The target is a bacterial redoxin domain-containing protein.

Target sequence: MTPQVQIWIHLDSEENTASLAVKLQELIQSVRKDGKKAYGFMIWTQGDGIKDKLTKLAEEKKIEDIAICYLPDKQKESYLKLYKVELSEKLRNIVFVYRNKRLETKFINLDAKDFKKVEDAFKAIIQ

Starting minibinder sequence: QDFLFSLEDDSKLIPFVFVPKKSRYDKVISTLEIEVGEDEYIYISIYVKRISKDEYEGYIFISKDPNADKEIFKKLDKQ

This is the structural model for those sequences.
């Protein structure tokens, strides 16, 4: 049962999201160096128009060990209704830390400078 | 800031594009349970599969059924 981090990106800055991606990958890589499994996902709520930017981000930051994903335009509205998520103009991101389907903790509108909070929560579940 | 999850359409398979070419995983399955009300839960499931050297197939679906992921992943594995 693999410990995991899932980050949803809504209306966050490109600088903060790029830093979150790098820091998430570094966390996943660090855990894997210790011989443990870990998964990381980042999901943009932007539609098909974000694909080229995500491809560029992955190339420029050498993102190789986490999944970078976006919601297709065709199904975006159905997803958003299924979440009880108020996709308000003030929602930037949400971070879920979990294992075995069970949420350890979540963070709403996390600044990348505070990513240690994610690292600490993840360490609590990888033992 | 609070957020709410709303389930209007149960058990939906939604494709997405998985971008990194150098992923080490041939297949990844992930399900997260989120409490959205008193004794009310949703399940966010992610399926990613390498279909060739540089190509991945990925899906996200959300359901109120705690076992929907098993049925969906079984269908996807047959492809």
């Amino acid at each position: 049962m693999t410990p995991q981090v899932q980050i949803w990106i809504h209306l966050d800055s490109e600088e903060n999201t790029a830093s979150l991606a790098v820091k998430l990958q570094e966390l996943i890589q660090s855990v894997r160096k210790d011989g443990k499994k870990a998964y990381g996902f980042m999901i943009w709520t932007q539609g098909d128009g974000i694909k080229d930017k995500l491809t560029k981000l992955a190339e420029e930051k050498k993102i190789e060990d986490i999944a970078i994903c976006y919601l297709p335009d065709k199904q975006k509205e159905s997803y958003l209704k299924l979440y009880k998520v108020e996709l308000s103009e003030k929602l930037r991101n949400i971070v879920f830390v979990y294992r075995n389907k069970r949420l350890e903790t979540k963070f709403i509108n996390l600044d990348a400078k505070d990513f240690k909070k994610v690292e600490d929560a993840f360490k609590a579940i990888i033992q | 800031q609070d957020f709410l999850f709303s389930l209007e359409d149960d058990s939906k398979l939604i494709p997405f594009v998985f971008v990194p070419k150098k992923s080490r995983y041939d297949k990844v399955i992930s399900t997260l349970e989120i409490e959205v009300g008193e004794d009310e839960y949703i399940y966010i499931s992610i399926y990613v599969k390498r279909i060739s050297k540089d190509e991945y197939e990925g899906y996200i679906f959300i359901s109120k059924d705690p076992n929907a992921d098993k049925e969906i992943f079984k269908k996807l594995d047959k492809q």

All structures and effects on binding described here are a computational model's presumably reasonable estimates, and none has been measured.

The first round changes binder Leu4 to Phe, at a loop position whose backbone hydrogen-bonds to that of target Lys84. The substitution is predicted to be harmless. The phenylalanine loses that bond and only grazes target Tyr79, suggesting that the bond matters little. The starting design remains the template, the best design so far, which changes only when a substitution improves on it.

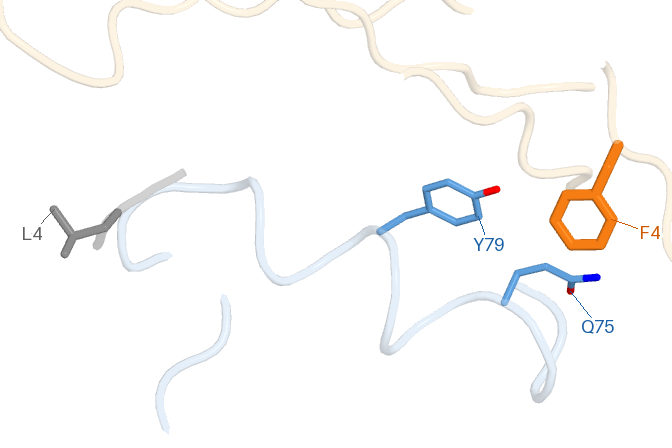
Leu4 to Phe near target Gln75 and Tyr79, with the old binder overlaid on the new pose, the old side chain gray, the new one orange and target residues blue. Only one of the repeated predictions is pictured each time, with dashes for its possible hydrogen bonds; the text goes by what most predictions agree on, which may be fewer bonds.

In the binder's second strand, Ser30 hydrogen-bonds to target Gln4 and Tyr98 and rests against Phe41. Changing Ser30 to Ile is predicted to be neutral, and the template stands. Isoleucine contacts target Gln4, Tyr39 and Phe41, so added packing may offset the lost hydrogen bonds.

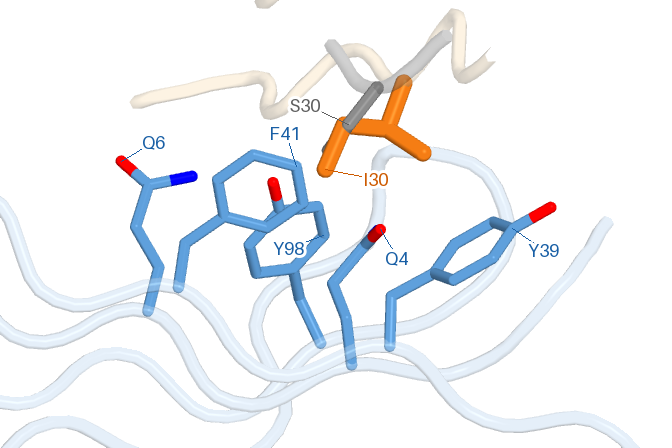
Ser30 to Ile among target Gln4, Gln6, Tyr39, Phe41 and Tyr98.

The third round takes binder Asp9 to Met, in a loop where the aspartate just brushes target Leu82. No real change is predicted, so aspartate stays. Methionine finds no lasting partner, probably because the position is too peripheral to bury a hydrophobic side chain.

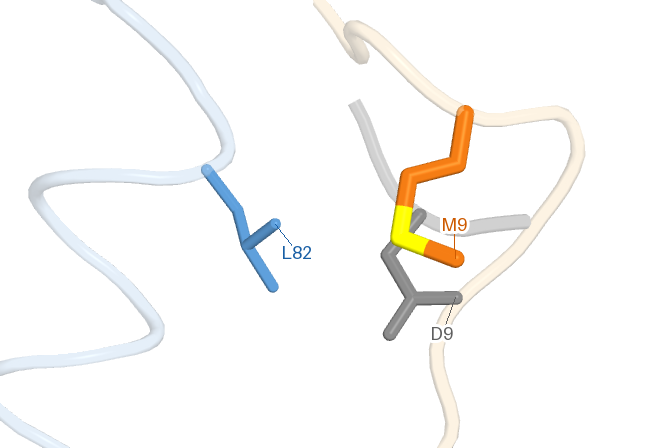
Asp9 to Met near target Leu82.

Next comes Lys22 to Ile, replacing a binder loop residue that lies against target Glu64 and forms a salt bridge with it. This substitution is predicted to be helpful and enters the template. Isoleucine settles against target Ala58 and Ile68, while binder Phe16 gains contact with target Leu71. Covering nonpolar surface plausibly repays more than a salt bridge that must compete with water.

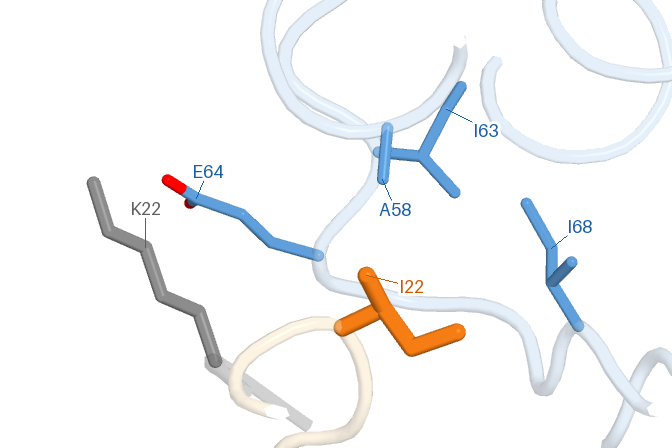
Lys22 to Ile beside target Ala58, Ile63, Glu64 and Ile68, with the old binder overlaid on the new pose.

In the same binder loop, Arg24 forms salt bridges with target Glu64 and Asp65, and a backbone hydrogen bond with Glu64. The fifth round changes Arg24 to Gly. The predicted effect is helpful, and glycine is carried forward with Ile22. Glycine itself only skims target Arg32 and Tyr39, but the backbone of binder Ser23 now bonds to target Arg32, and binder Tyr25 gains packing against target Phe41 and Asp65. Glycine's backbone freedom may let its neighbours seat better.

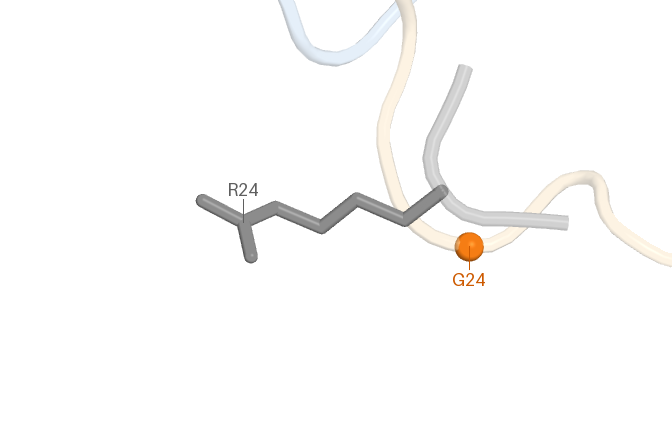
Arg24 to Gly, with the old binder overlaid on the new pose and no target residue near enough to draw.

The sixth round changes binder Phe5 to Leu, removing a loop aromatic that touches target Tyr83 and Phe96. Modelling finds this harmless, but without gain, so Phe5 remains. Leucine contacts target Leu82 and Tyr83, apparently trading one hydrophobic contact for a comparable one.

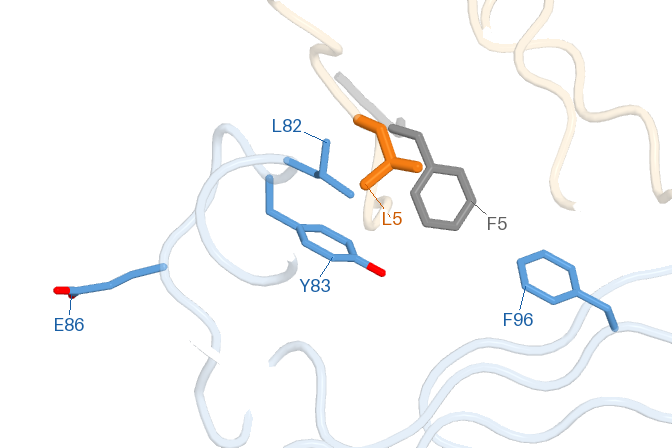
Phe5 to Leu with target Leu82, Tyr83, Glu86 and Phe96.

Binder Pro20, a loop residue, leans on target Ala58. Changing Pro20 to Asn is predicted to be helpful, and asparagine joins Ile22 and Gly24 in the template. It hydrogen-bonds to the target backbone at Ile63, Ile66 and Ile68, and also packs against Ile68. Unlike the proline ring, its side-chain amide can both donate and accept hydrogen bonds, which probably fastens the loop to the target's exposed main chain.

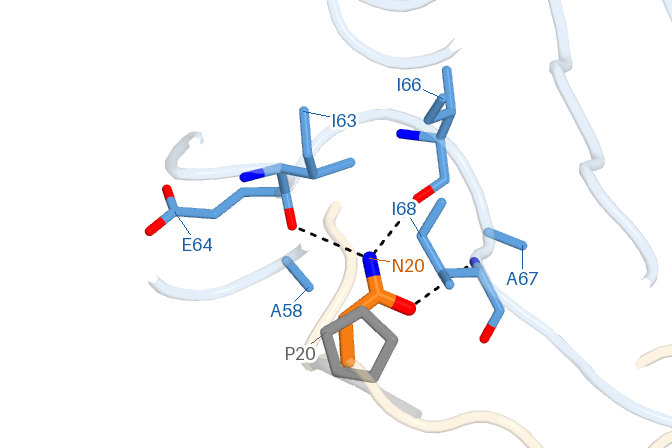
Pro20 to Asn with target Ala58, Ile63, Glu64, Ile66, Ala67 and Ile68.

The eighth round changes binder Ser6 to Tyr. This loop serine hydrogen-bonds to the backbone of target Tyr83 and Lys84 and rests against the latter. The prediction is neutral, leaving the template unchanged. Tyrosine instead makes a backbone bond with target Leu82, while binder Asp2 gains a salt bridge to target Lys106 and binder Phe5 reaches target Trp8. The segment seems to find a different but equivalent arrangement.

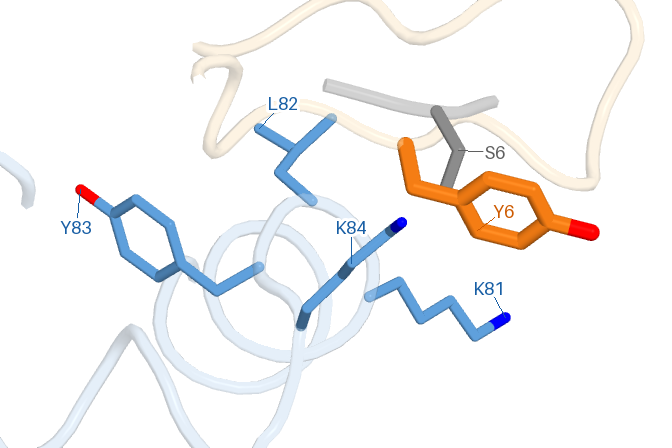
Ser6 to Tyr alongside target Lys81, Leu82, Tyr83 and Lys84.

Binder Tyr25 sits in a loop against target Tyr39, Phe41, Asp65 and Ile66, and hydrogen-bonds to the backbone of Gly40 and Asp65. The substitution Tyr25 to Trp is predicted to be harmful and is dropped. Tryptophan touches target Tyr39, Phe41 and Ala67 but makes neither hydrogen bond, and binder Phe16 loses contact with target Phe41. A larger ring without a hydroxyl probably cannot match tyrosine's combination of shape and polarity.

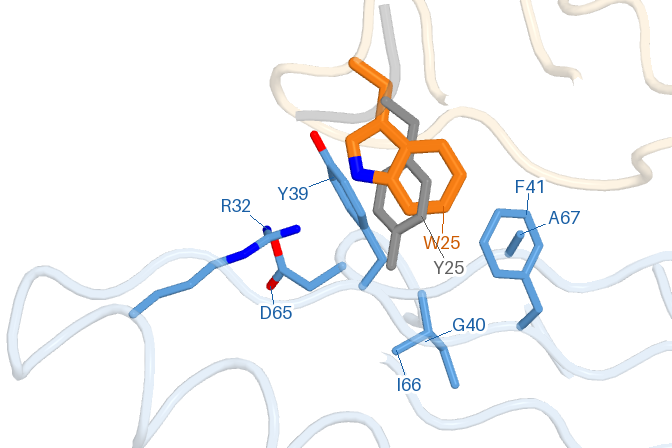
Tyr25 to Trp among target Arg32, Tyr39, Gly40, Phe41, Asp65, Ile66 and Ala67.

The tenth round changes Leu32 to Met in the binder's second strand, where leucine contacts target Phe96, Tyr98 and Leu103. The exchange is computed to be harmless and is not retained. Methionine keeps Phe96 and Tyr98 but loses Leu103, suggesting that a similar nonpolar side chain covers this aromatic patch adequately.

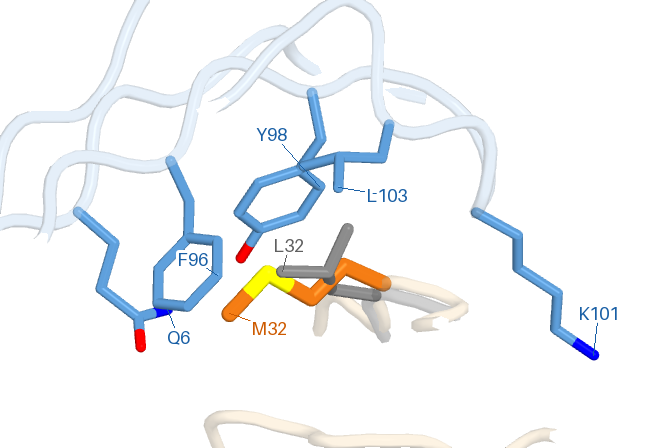
Leu32 to Met with target Gln6, Phe96, Tyr98, Lys101 and Leu103.

In its loop, binder Val17 pairs its backbone with target Tyr70 and packs against Tyr70 and Pro72. Changing Val17 to Leu makes no appreciable predicted difference, and valine stays. Leucine reproduces the same contacts, so its extra carbon appears to add nothing useful.

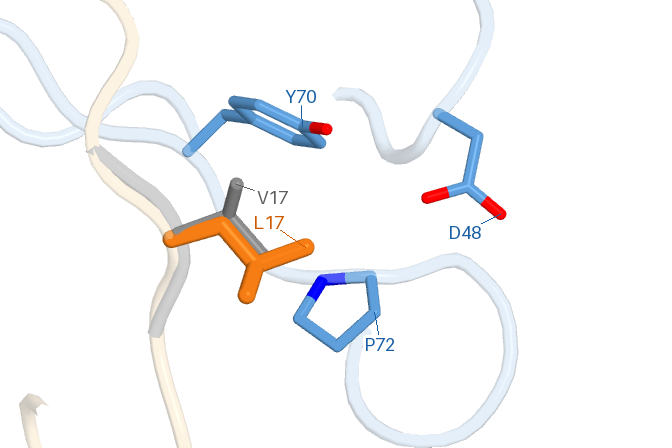
Val17 to Leu near target Asp48, Tyr70 and Pro72.

The twelfth round changes binder Val17 to Glu, putting a charge where valine meets target Tyr70 and Pro72. The result is predicted to be harmless, and the template holds. Glutamate preserves both the backbone bond and the packing. Taken with leucine, this suggests that the position works mainly through its backbone and is exposed enough to accommodate a charge.

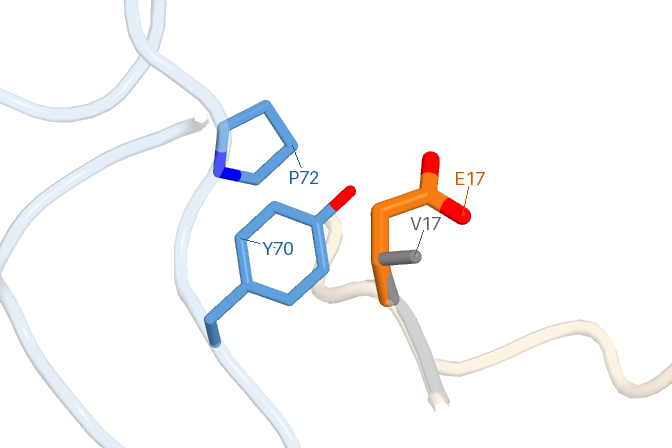
Val17 to Glu beside target Tyr70 and Pro72.

From the binder's helix, Asp69 forms a salt bridge with target Lys101. Changing Asp69 to Glu is neutral in the prediction, so aspartate is kept. The longer side chain has no persistent target contact, implying that this salt bridge contributes little.

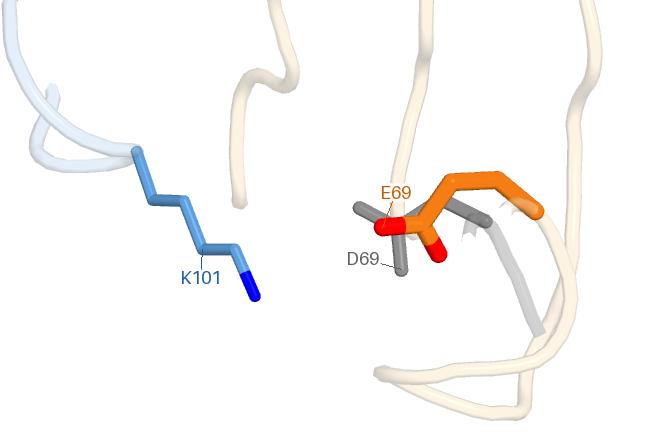
Asp69 to Glu with target Lys101.

The fourteenth round takes binder Val19 to Tyr. This loop valine nestles among target Leu54, Thr55, Ile68 and Tyr70, and shares a backbone hydrogen bond with Ile68. The predicted effect is harmful, and the template keeps valine. Tyrosine retains only a glancing contact with Ile68, and the backbone bond disappears. Its ring is probably too large for the hollow and pushes the loop away.

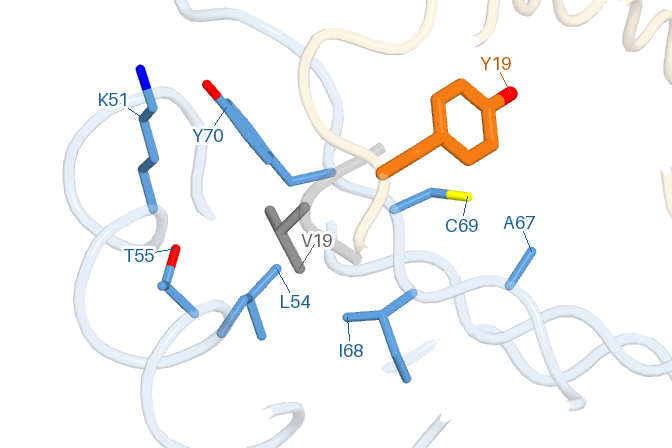
Val19 to Tyr with target residues including Leu54, Thr55, Ile68 and Tyr70.

In the current template, binder Leu4 lies against target Lys84. Changing Leu4 to His is predicted to be harmless and is not carried forward. Histidine only brushes target Glu86. As with phenylalanine earlier, losing the Lys84 contact has no evident cost, which suggests a permissive position.

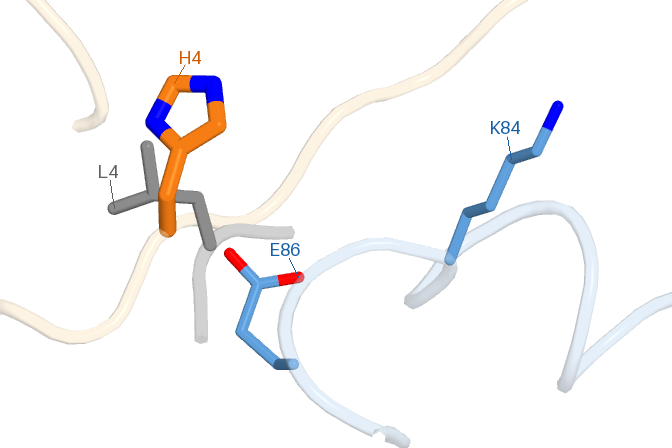
Leu4 to His near target Lys84 and Glu86.

The sixteenth round changes Thr31 to Gln in the binder's second strand, where threonine touches target Lys101 and pairs with its backbone. The computed effect is neutral, and threonine remains. Glutamine keeps both interactions, probably because backbone pairing depends little on which of these side chains is present.

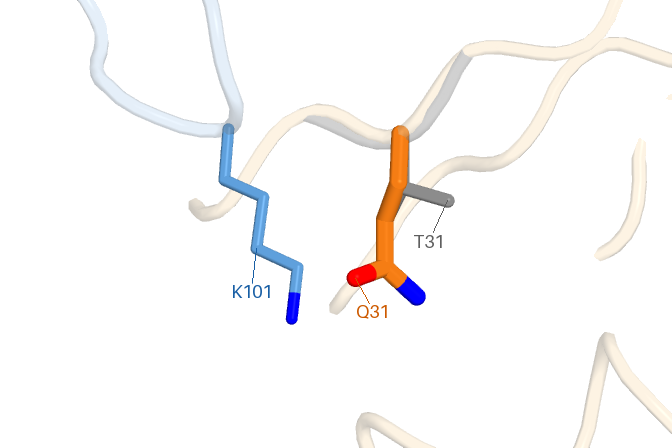
Thr31 to Gln beside target Lys101.

The best design overall combines Pro20 to Asn, Lys22 to Ile and Arg24 to Gly. It is predicted to be far better than the start, and its interface is modelled with confidence.

Final sequence: QDFLFSLEDDSKLIPFVFVNKISGYDKVISTLEIEVGEDEYIYISIYVKRISKDEYEGYIFISKDPNADKEIFKKLDKQ

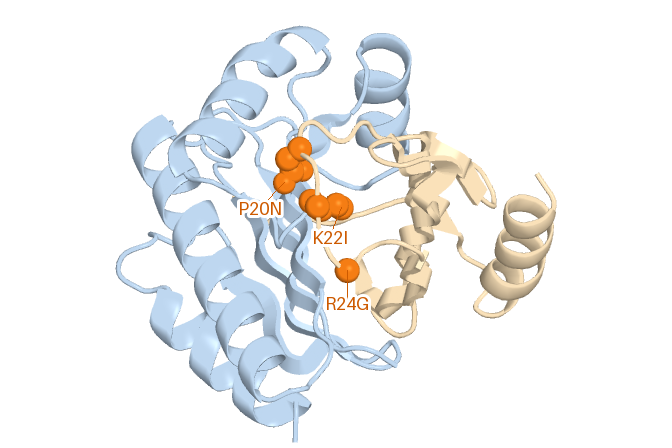
The final complex, with the target pale blue, the binder pale orange and the side chains that differ from the start as orange spheres.

The predictions favor, above all, a close fit of the binder loop from position 19 to 25. They prefer a compact hydrophobic residue at 19 for the hollow around target Leu54 and Ile68, and asparagine at 20 to bond with the target backbone. They also favor a nonpolar side chain at 22, flexible glycine at 24, and tyrosine at 25 to pack against target Tyr39 and Phe41 while bonding to nearby backbone. The substitutions to avoid are the bulkier aromatics, tyrosine at 19 and tryptophan at 25.

Elsewhere, the modelled interface uses hydrophobic binder residues at 5, against target Tyr83, and at 32, against target Phe96 and Tyr98, and both accept a similar nonpolar replacement. Binder positions 6, 17 and 31 supply backbone hydrogen bonds and tolerate the side chains tried, while changes at 4, 9 and 30 make little difference. Salt bridges from binder positions 22, 24 and 69 appear dispensable, so the predictions favor snug packing and hydrogen bonds to the target backbone over pairing with its surface charges.